The target is a bacterial 4-fold beta flower domain-containing protein, possibly just one domain of it, and the binder is a nanobody.

Target sequence: MEPIFDRNGRTLGWLRDEVILDTNNRNRAFIRDESVYTYQGQYLGRFNKGFFRDRHGNSVAFIQGASGGPITPIPEIPPIPPIPPISPIPPIPQIPPIPPISSLGWSTLSWEQFLVP

Starting nanobody: EVKLVESGGGLVQPGGSLRLSCAASGGISSEYVDGWYRQTPGKQRDLVADISGRGRTFYGDSVKGRFTISRDNTKNTVYLQMNSLKPEDTAVYYCARIVFEEVGGAYDPTRYWGQGTQVTVSS

Computed backbone of the complex, before any changes:
């Protein structure tokens, strides 16, 4: 599992097999074709080059090795995650909008707001 | 199901302070995030601050260091302490709660809004 970090380098959750888990192993979202969706198939934003991006192309969060976005902090050493159960099969998502132009800036959204359509 | 009532808005001079309160009622089922947003006419609602169920906070850049979000779980109330207020802080302030509920093994969000409270910073 890959830890997901906020702009301050704090752990937000985990990326496993294109599923986004929170720190309590709850399944919050999934990735399909570089787009991020809720488990109801509603579009949230983008994931590409290790950055999660809002609908304006600004970054909300990152994984290690991210490029093409804002300067990332040195992240914390993430906690040891509990072993998560197998995630539910994602639904067929809505057709995504045209991707925004990627920016080099941080989003004004918190992670929790990014996870809400 | 979730009802939110804001209070504490009003008129204040630059450099002054206000404390906003948001009393929540209705179903707390699993995980939630409380937040304060603000809106000026003709603009979208902007996040001011939020606080997760575990106490993790986030602040917008324009308020960081001046505003503090906190929660009293015994009163089911979230607060926004606003210090060093500036005219550009003038807005309608909205409380919001995002509730995450488990559906088919996934946690799906629902966002609830309060009615808003006016904050005016003027001489």
């Amino acid at each position: 599992m890959e830890p997901i970090f906020d702009r301050n380098g704090r752990t937000l959750g985990w990326l496993r097999d294109e599923v986004i888990l929170d720190t309590n192993n709850r399944n919050r979202a999934f990735i399909r074709d570089e787009s991020v969706y809720t488990y109801q198939g509603q579009y949230l934003g983008r994931f590409n080059k290790g950055f999660f991006r809002d609908r304006h192309g600004n970054s909300v969060a990152f994984i290690q090795g991210a490029s093409g976005g804002p300067i990332t902090p040195i992240p914390e050493i993430p906690p040891i995650p509990p072993i998560p159960p197998i995630s539910p099969i994602p639904p067929i998502p809505q057709i995504p909008p045209i991707p925004p132009i990627s920016s080099l800036g941080w989003s004004t959204l918190s992670w929790e707001q990014f996870l809400v359509p | 199901e979730v009802k939110l009532v804001e209070s504490g808005g009003g008129l204040v001079q630059p450099g002054g302070s206000l404390r906003l309160s948001c009393a929540a009622s209705g179903g707390i089922s699993s995980e939630y995030v409380d937040g304060w947003y603000r809106q000026t006419p003709g603009k979208q609602r902007d996040l001011v601050a939020d606080i997760s169920g575990r106490g993790r906070t986030f602040y917008g850049d324009s308020v960081k260091g001046r505003f503090t979000i906190s929660r009293d779980n015994t009163k089911n109330t979230v607060y926004l302490q606003m210090n060093s207020l500036k005219p550009e802080d003038t807005a309608v302030y909205y409380c919001a709660r995002i509730v995450f509920e488990e559906v088919g093994g996934a946690y799906d969000p629902t966002r609830y809004w309060g009615q808003g409270t006016q904050v005016t910073v003027s001489s």

All structures and binding effects here come from computation, not measurement. Residues are numbered sequentially along each chain, without an antibody numbering scheme.

In the starting pose, CDR3 residues Ile98, Pro109 and Arg111 gather around target Val116. Binder Gly105 and Tyr107 hydrogen-bond through their backbones to Asn27 on a target strand, whose Arg26 and Arg28 form salt bridges with CDR1 Glu31. CDR2 and the framework cover target Leu109, Ser110 and Gln113. This design is the first baseline, meaning the best so far, from which each new design is made.

## Design 1: P109L

P109L is a large predicted loss for binding. Binder Pro109 rests against target Val116, and with leucine the nanobody has no reliable placement. Leucine is also hydrophobic, so the missing property may be proline's compact ring and its restraint on the CDR3 backbone.

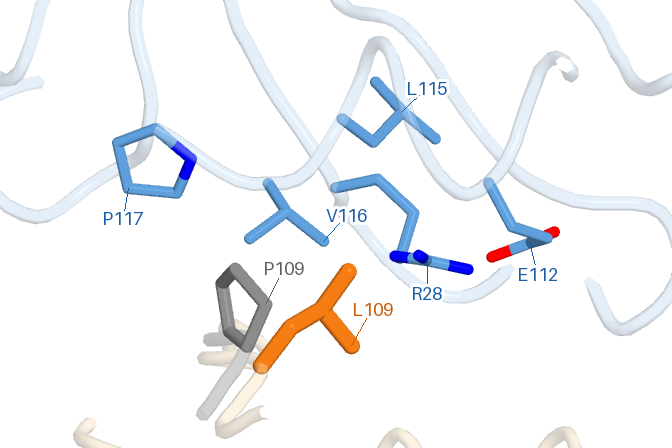
P109L near target Leu115, Val116 and Pro117, with the old side chain gray, the new one orange and target residues blue. These views use one predicted model apiece and draw its polar contacts as dashes; the discussion ignores those that don't recur across predictions.

## Design 2: E31T+R56P+F100Q+R111I

Here E31T+R56P+F100Q+R111I is examined, and modelled binding is greatly diminished. The original residues engage target Arg26, Arg28, Val116 and the Thr11 backbone. The new pose is uncertain, and no single replacement can be blamed.

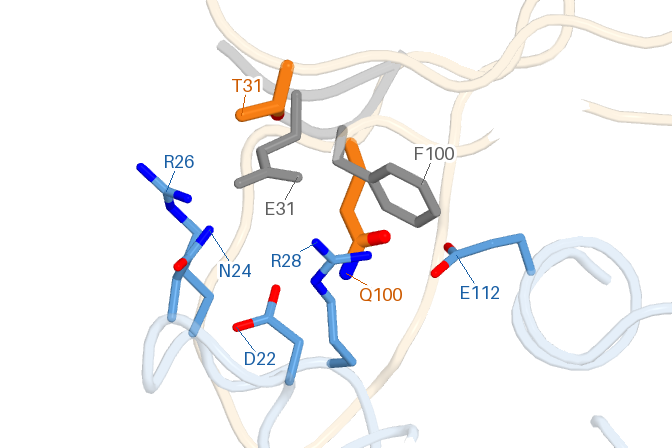
E31T and F100Q laid onto the baseline pose, near target Asp22, Arg26 and Arg28.

## Design 3: F100Y+P109V

Against the baseline, F100Y+P109V likely loses heavily on predicted binding. Binder Phe100 lies against target Arg28, and binder Pro109 against target Val116, but the variant cannot be placed with confidence. Losing the proline could suffice, as in design 1, though tyrosine's added hydroxyl may contribute.

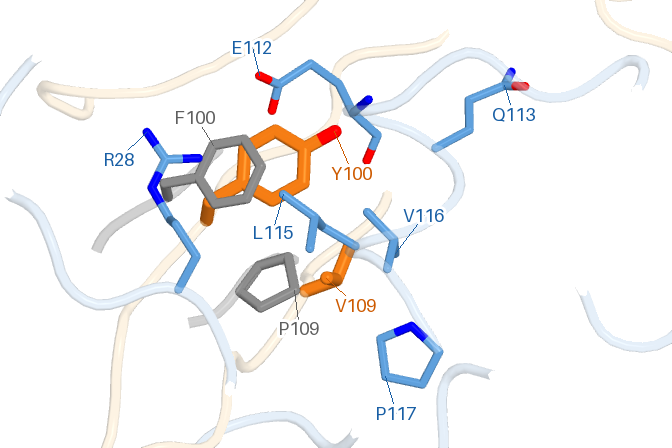
F100Y and P109V overlaid on the baseline pose, with target Arg28, Leu115 and Val116.

## Design 4: G104I

G104I is computed to be binding-neutral. Glycine and isoleucine both only graze target Pro88, suggesting spare room at this CDR3 position. Binder Arg111 also leaves target Val116 at no evident cost. The baseline stays.

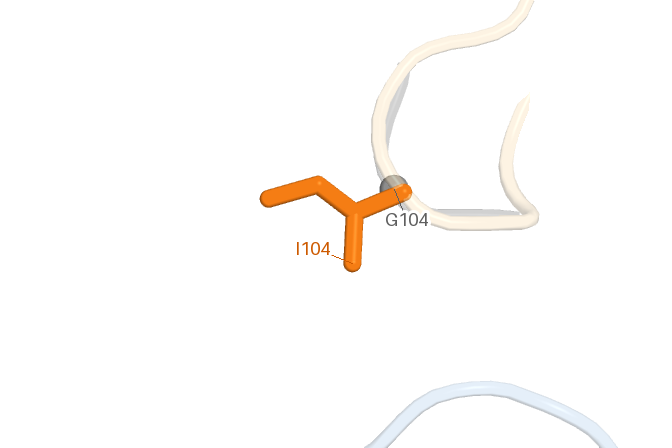
G104I, with no target residue near enough to draw.

## Design 5: R54S+R56F+F58L+P109I

With R54S+R56F+F58L+P109I, predicted binding is sharply diminished. In the baseline, the two CDR2 arginines hydrogen-bond to target Asn24 and Thr11, while binder Phe58 covers target Leu109 and Ser110. No dependable pose emerges. Removal of binder Pro109 is again a suspect, though inseparable from the CDR2 changes.

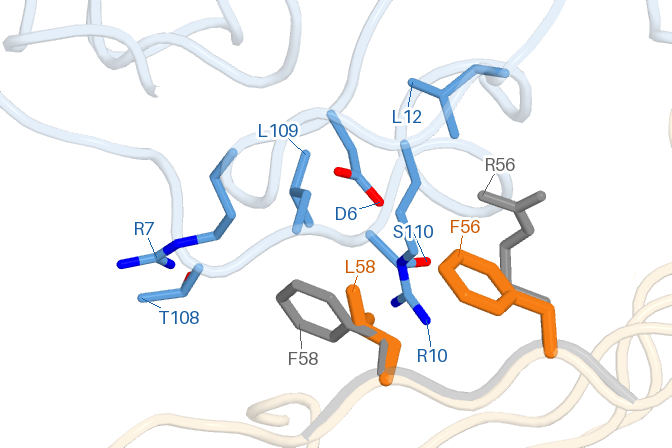
F58L and R56F on the baseline pose, near target Arg7, Arg10, Leu109 and Ser110.

## Design 6: I98L

I98L likely loses to the baseline on computed binding. Leucine still meets target Val116, while binder Arg111 no longer does. That contact also disappears harmlessly in design 4, so a better guess is that isoleucine's branching near the backbone fits this spot more closely.

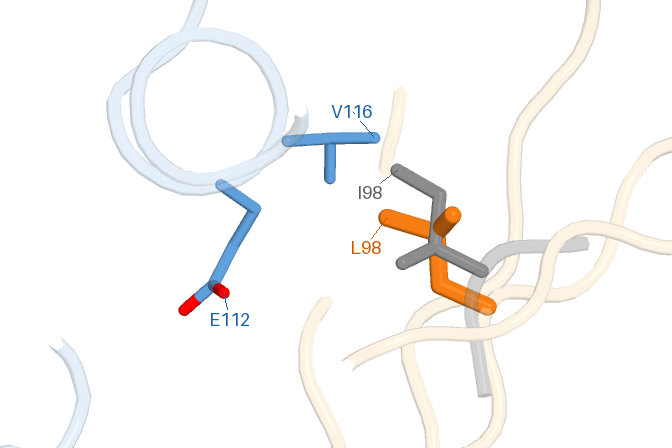
I98L beside target Glu112 and Val116.

## Design 7: T57I+I98R+G105T+R111W

T57I+I98R+G105T+R111W is a major loss for modelled binding. Binder Thr57 has no steady partner, but the other positions engage target Val116 and Asn27. Putting a charge and a bulky ring beside the hydrophobic valine may be costly, although the pose is too uncertain to tell.

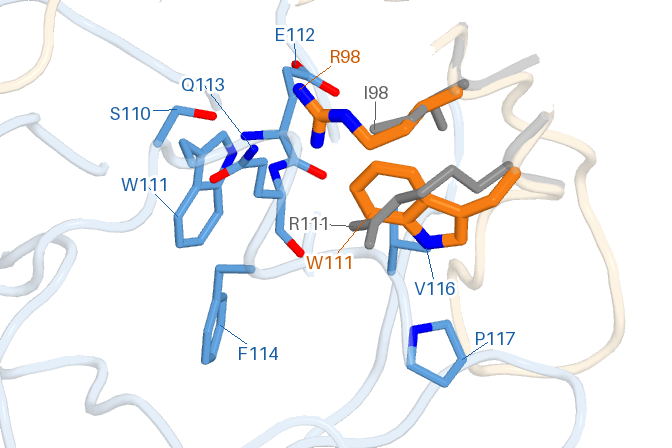
I98R and R111W laid onto the baseline pose, near target Glu112, Gln113 and Val116.

## Design 8: R56S+F58Y+F100V+R111H

Here R56S+F58Y+F100V+R111H is examined, and expected binding falls steeply. The replaced residues contact target Thr11, Leu109, Ser110, Arg28 and Val116, so much of the interface changes at once. Without a trustworthy pose, the cause stays unresolved.

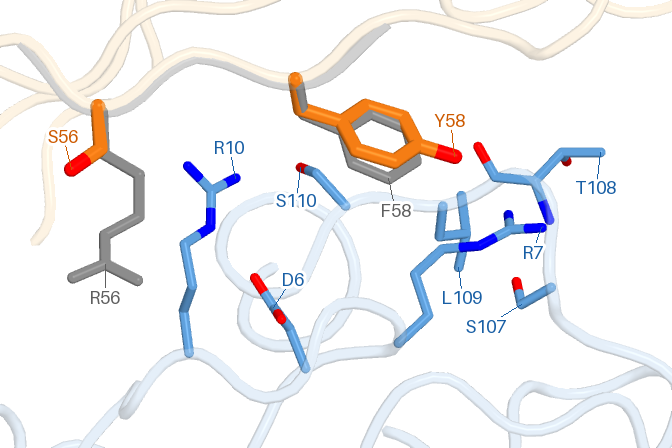
F58Y and R56S overlaid on the baseline pose, with target Arg7, Arg10, Leu109 and Ser110.

## Design 9: A106H

Against the baseline, A106H likely ties on predicted binding. Alanine sits against target Tyr39, whereas histidine only brushes target Tyr39 and Asn27. The pose shifts and binder Leu47 leaves target Ser110, so the interface appears to accommodate the larger ring without profiting. Alanine stays.

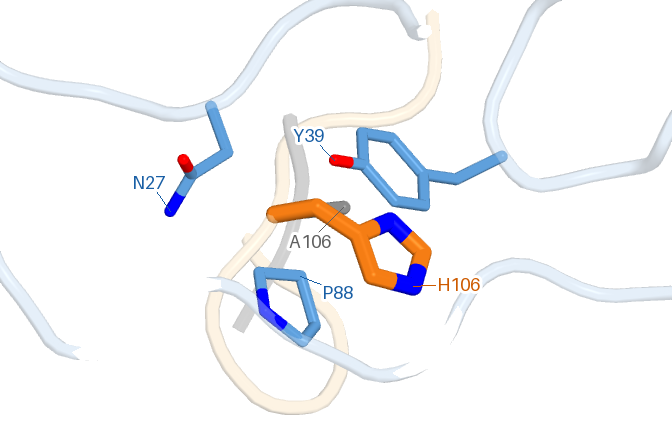
A106H near target Asn27, Tyr39 and Pro88.

## Design 10: S30D+D108S

S30D+D108S is a predicted gain for binding. Binder position 30 has no steady contact before or after. Binder Asp108 hydrogen-bonds to target Gln40, which serine scarcely reaches in this model. Elsewhere, binder Arg56 settles against target Leu12, and binder Asp50 nears the like-charged target Glu112.

These contacts do not readily explain the gain. Serine may be cheaper than aspartate to strip of water, but neither replacement is tested alone. Both enter the baseline.

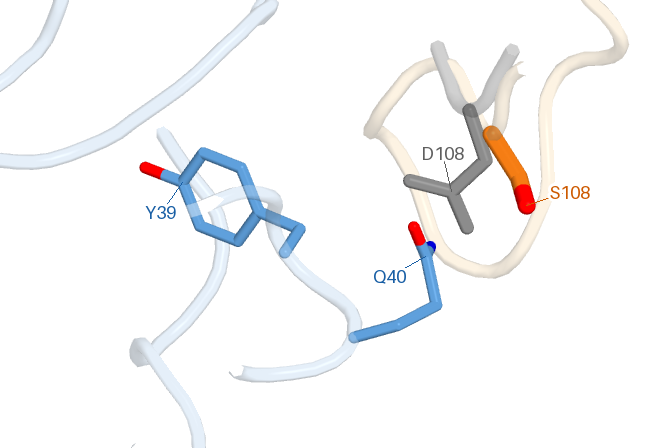
D108S beside target Tyr39 and Gln40.

## Design 11: E31I

Here E31I is examined, and modelled binding is enhanced. Glutamate's salt bridges with target Arg26 and Arg28 give way to isoleucine packing against both. Binder Phe100 gains target Leu115, and binder Asp50 moves away from target Glu112, although binder Arg56 and Tyr107 lose packing with target Leu12 and Arg28, respectively.

Arginine has a hydrocarbon stem as well as a charged tip. Nonpolar packing here may be worth more than salt bridges that compete with water. E31I is carried forward.

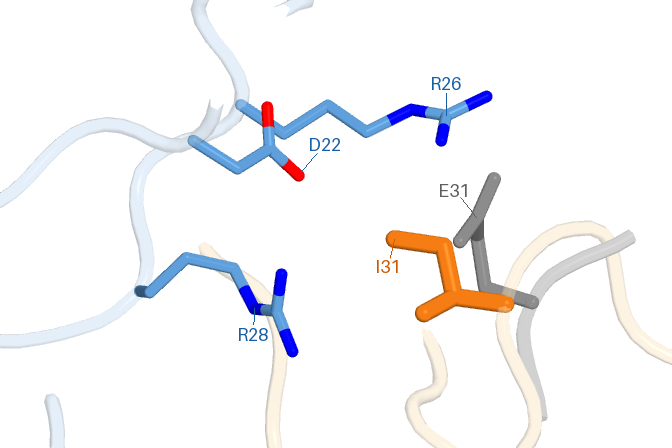
E31I with target Asp22, Arg26 and Arg28.

## Design 12: V33I

Against the new baseline, V33I likely loses on computed binding. Either side chain touches target Glu112, but binder Ile31, Leu47 and Phe58 lose their respective contacts with target Arg28, Ser110 and Arg7. The extra carbon may wedge the surfaces slightly apart.

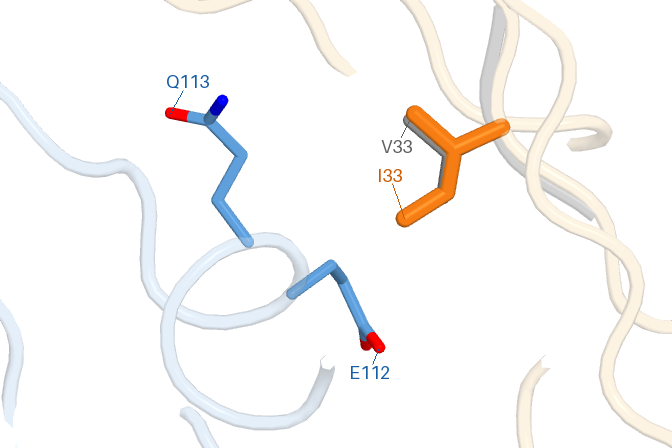
V33I beside target Glu112 and Gln113.

## Design 13: A106G

A106G is neutral for predicted binding. Without the methyl group, packing against target Tyr39 fades to a glancing touch, so that contact seems dispensable. Binder Arg56 also moves away from the like-charged target Arg10. The baseline is unchanged.

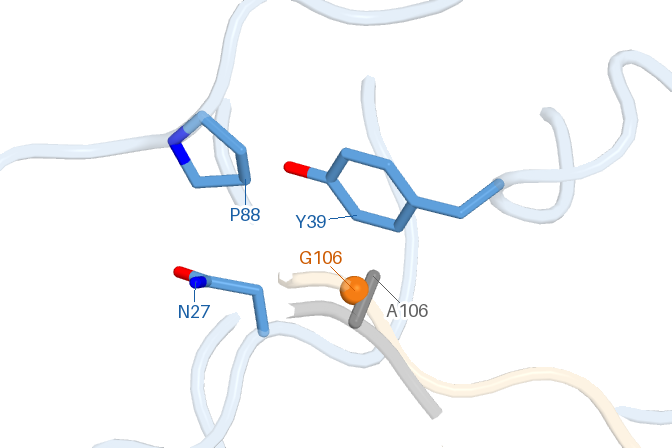
A106G near target Asn27, Tyr39 and Pro88.

## Design 14: G105T+A106D+Y107T+S108Y

With G105T+A106D+Y107T+S108Y, computed binding is greatly diminished. The backbone hydrogen bonds to target Asn27 survive, as does packing with target Tyr39 and Gln40. However, binder Tyr107 lies against target Arg26, whereas the smaller threonine meets target Arg28.

Binder Ile31, Phe58 and Phe100 lose contact with target Arg28, Arg7 and Leu115, and a new salt bridge from binder Glu102 to target Arg26 does not compensate. The missing aromatic ring is one plausible cause among the four changes.

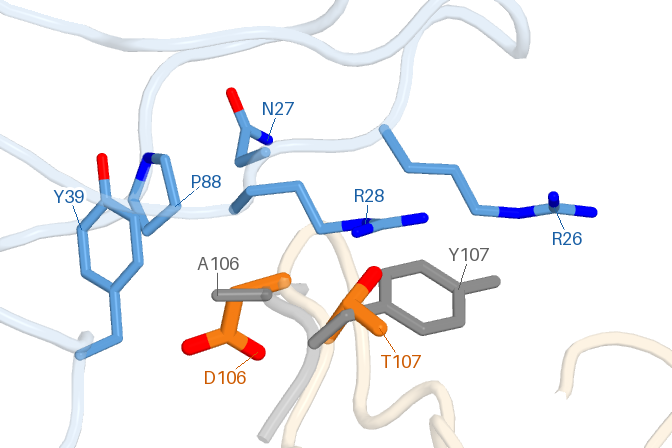
Y107T and A106D with target Arg26, Asn27, Arg28 and Tyr39.

## Design 15: R56A

R56A likely ties with the baseline on modelled binding. Alanine removes a positive charge near target Arg10 but makes no steady contact itself. Binder Arg54 gains a hydrogen bond to target Thr23, while binder Leu47 leaves target Serine 110. These effects may cancel, and arginine stays.

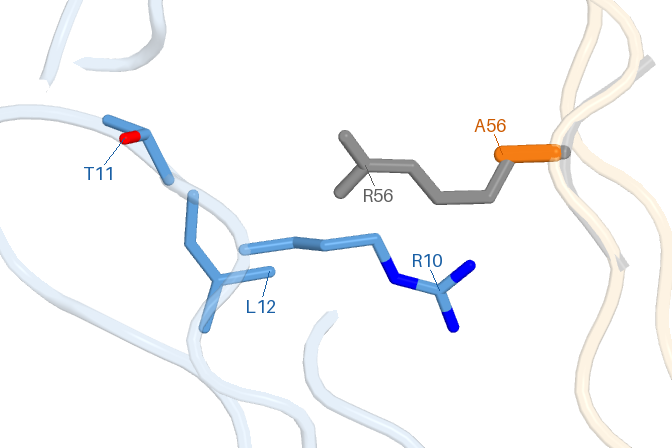
R56A near target Arg10, Thr11 and Leu12.

## Design 16: E102Y+G104I+A106G+R111K

E102Y+G104I+A106G+R111K is a gain for predicted binding. Binder Lys111 keeps arginine's hydrogen bond to target Gln113 but gives up target Val116. Binder position 102 remains without a steady partner, and Ile104 and Gly106 only skim the target. Binder Val103 now packs against target Tyr39, as the replaced alanine does in the baseline, while binder Phe58 leaves target Arg7.

G104I and A106G are each neutral alone on earlier baselines, so the gain may come from the other two or from a joint reshaping of CDR3. All four are carried forward.

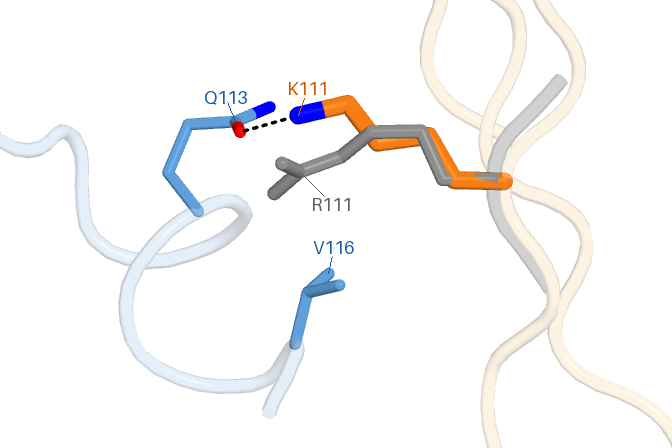
R111K beside target Gln113 and Val116.

## Design 17: D50H+R54H+F100R+G105R

Here D50H+R54H+F100R+G105R is examined, and expected binding is severely diminished. Binder Asp50, Arg54 and Gly105 hydrogen-bond to target Ser110, Asn24 and Asn27, and binder Phe100 lies against target Arg28 and Leu115. The variant has no convincing pose. New arginines near the target's own could be repelled, though no replacement is isolated.

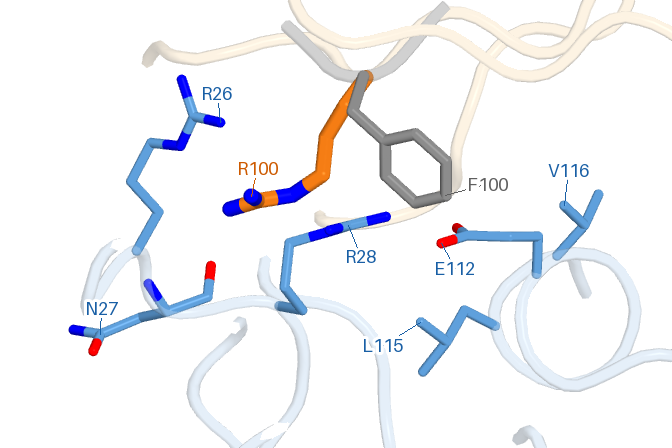
F100R laid onto the baseline pose, near target Arg26, Arg28 and Leu115.

## Design 18: K111Y

Against the baseline, K111Y likely loses on predicted binding by a wide margin. Lysine hydrogen-bonds to target Gln113, and tyrosine leaves the nanobody's placement uncertain. Since arginine and lysine both serve here, the position may favor a flexible, positive side chain over a rigid ring.

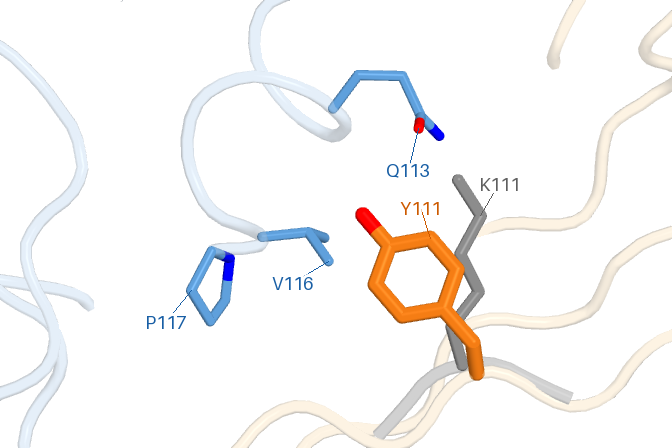
K111Y overlaid on the baseline pose, with target Gln113, Val116 and Pro117.

## Design 19: F58Y+E101T

F58Y+E101T is computed to be binding-neutral. Tyrosine preserves the ring's contact with target Leu109 and Ser110, and binder position 101 has no steady partner either way. Binder Tyr37 and Lys111 lose their hydrogen bonds to target Gln113, suggesting that a lost bond alone does not explain design 18. Neither replacement is kept.

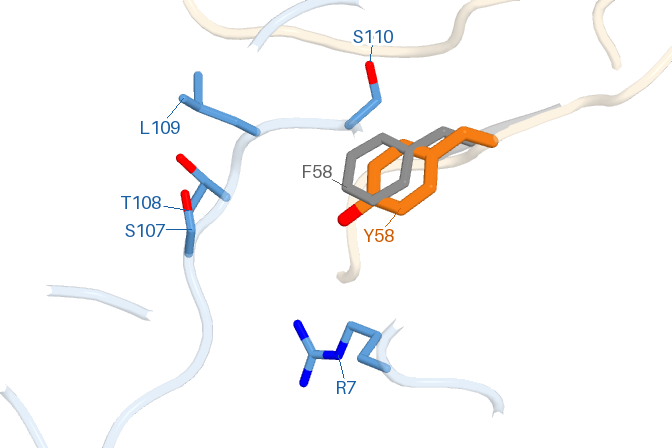
F58Y near target Arg7, Leu109 and Ser110.

## The resulting design

Design 16 is the best overall, with predicted binding far better than at the start. It carries S30D+E31I+E102Y+G104I+A106G+D108S+R111K, and its interface is modelled with confidence.

Final sequence: EVKLVESGGGLVQPGGSLRLSCAASGGISDIYVDGWYRQTPGKQRDLVADISGRGRTFYGDSVKGRFTISRDNTKNTVYLQMNSLKPEDTAVYYCARIVFEYVIGGYSPTKYWGQGTQVTVSS

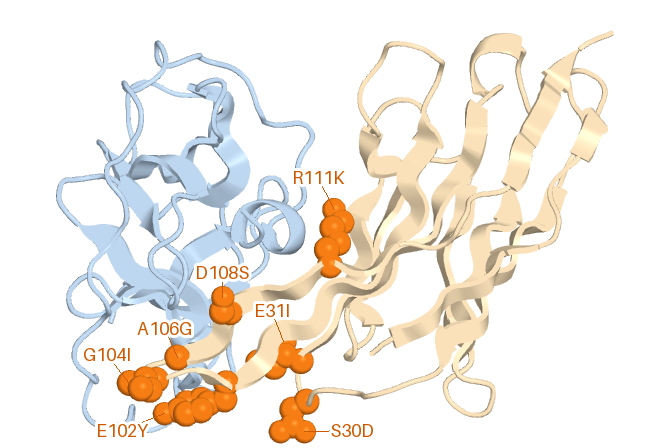
The whole final complex, with the target pale blue, the binder pale orange and side chains that differ from the start as orange spheres.

## What this target wants

The predictions favor nonpolar and aromatic packing over target Arg26 and Arg28, supplied by binder Ile31, Phe100 and Tyr107, with backbone hydrogen bonds to target Asn27 between them. Around target Val116 and Glu112, they favor the particular shapes of binder Ile98, Pro109 and Val33, where even hydrophobic substitutes lose ground.

The best model also has a flexible positive residue at binder 111, a small polar one at 108 facing target Gln40, and an aromatic ring at binder 58 over target Leu109 and Ser110. Binder Tyr37, Asp50 and Arg54 add hydrogen bonds whose individual worth is untested. Binder positions 56, 104 and 106 tolerate the single replacements tried.

The predictions argue against replacing binder Pro109, enlarging Val33, changing the branching of Ile98 or putting a ring at 111. Less certainly, because those changes come only in combinations, they also disfavor replacing binder Phe100 or Tyr107.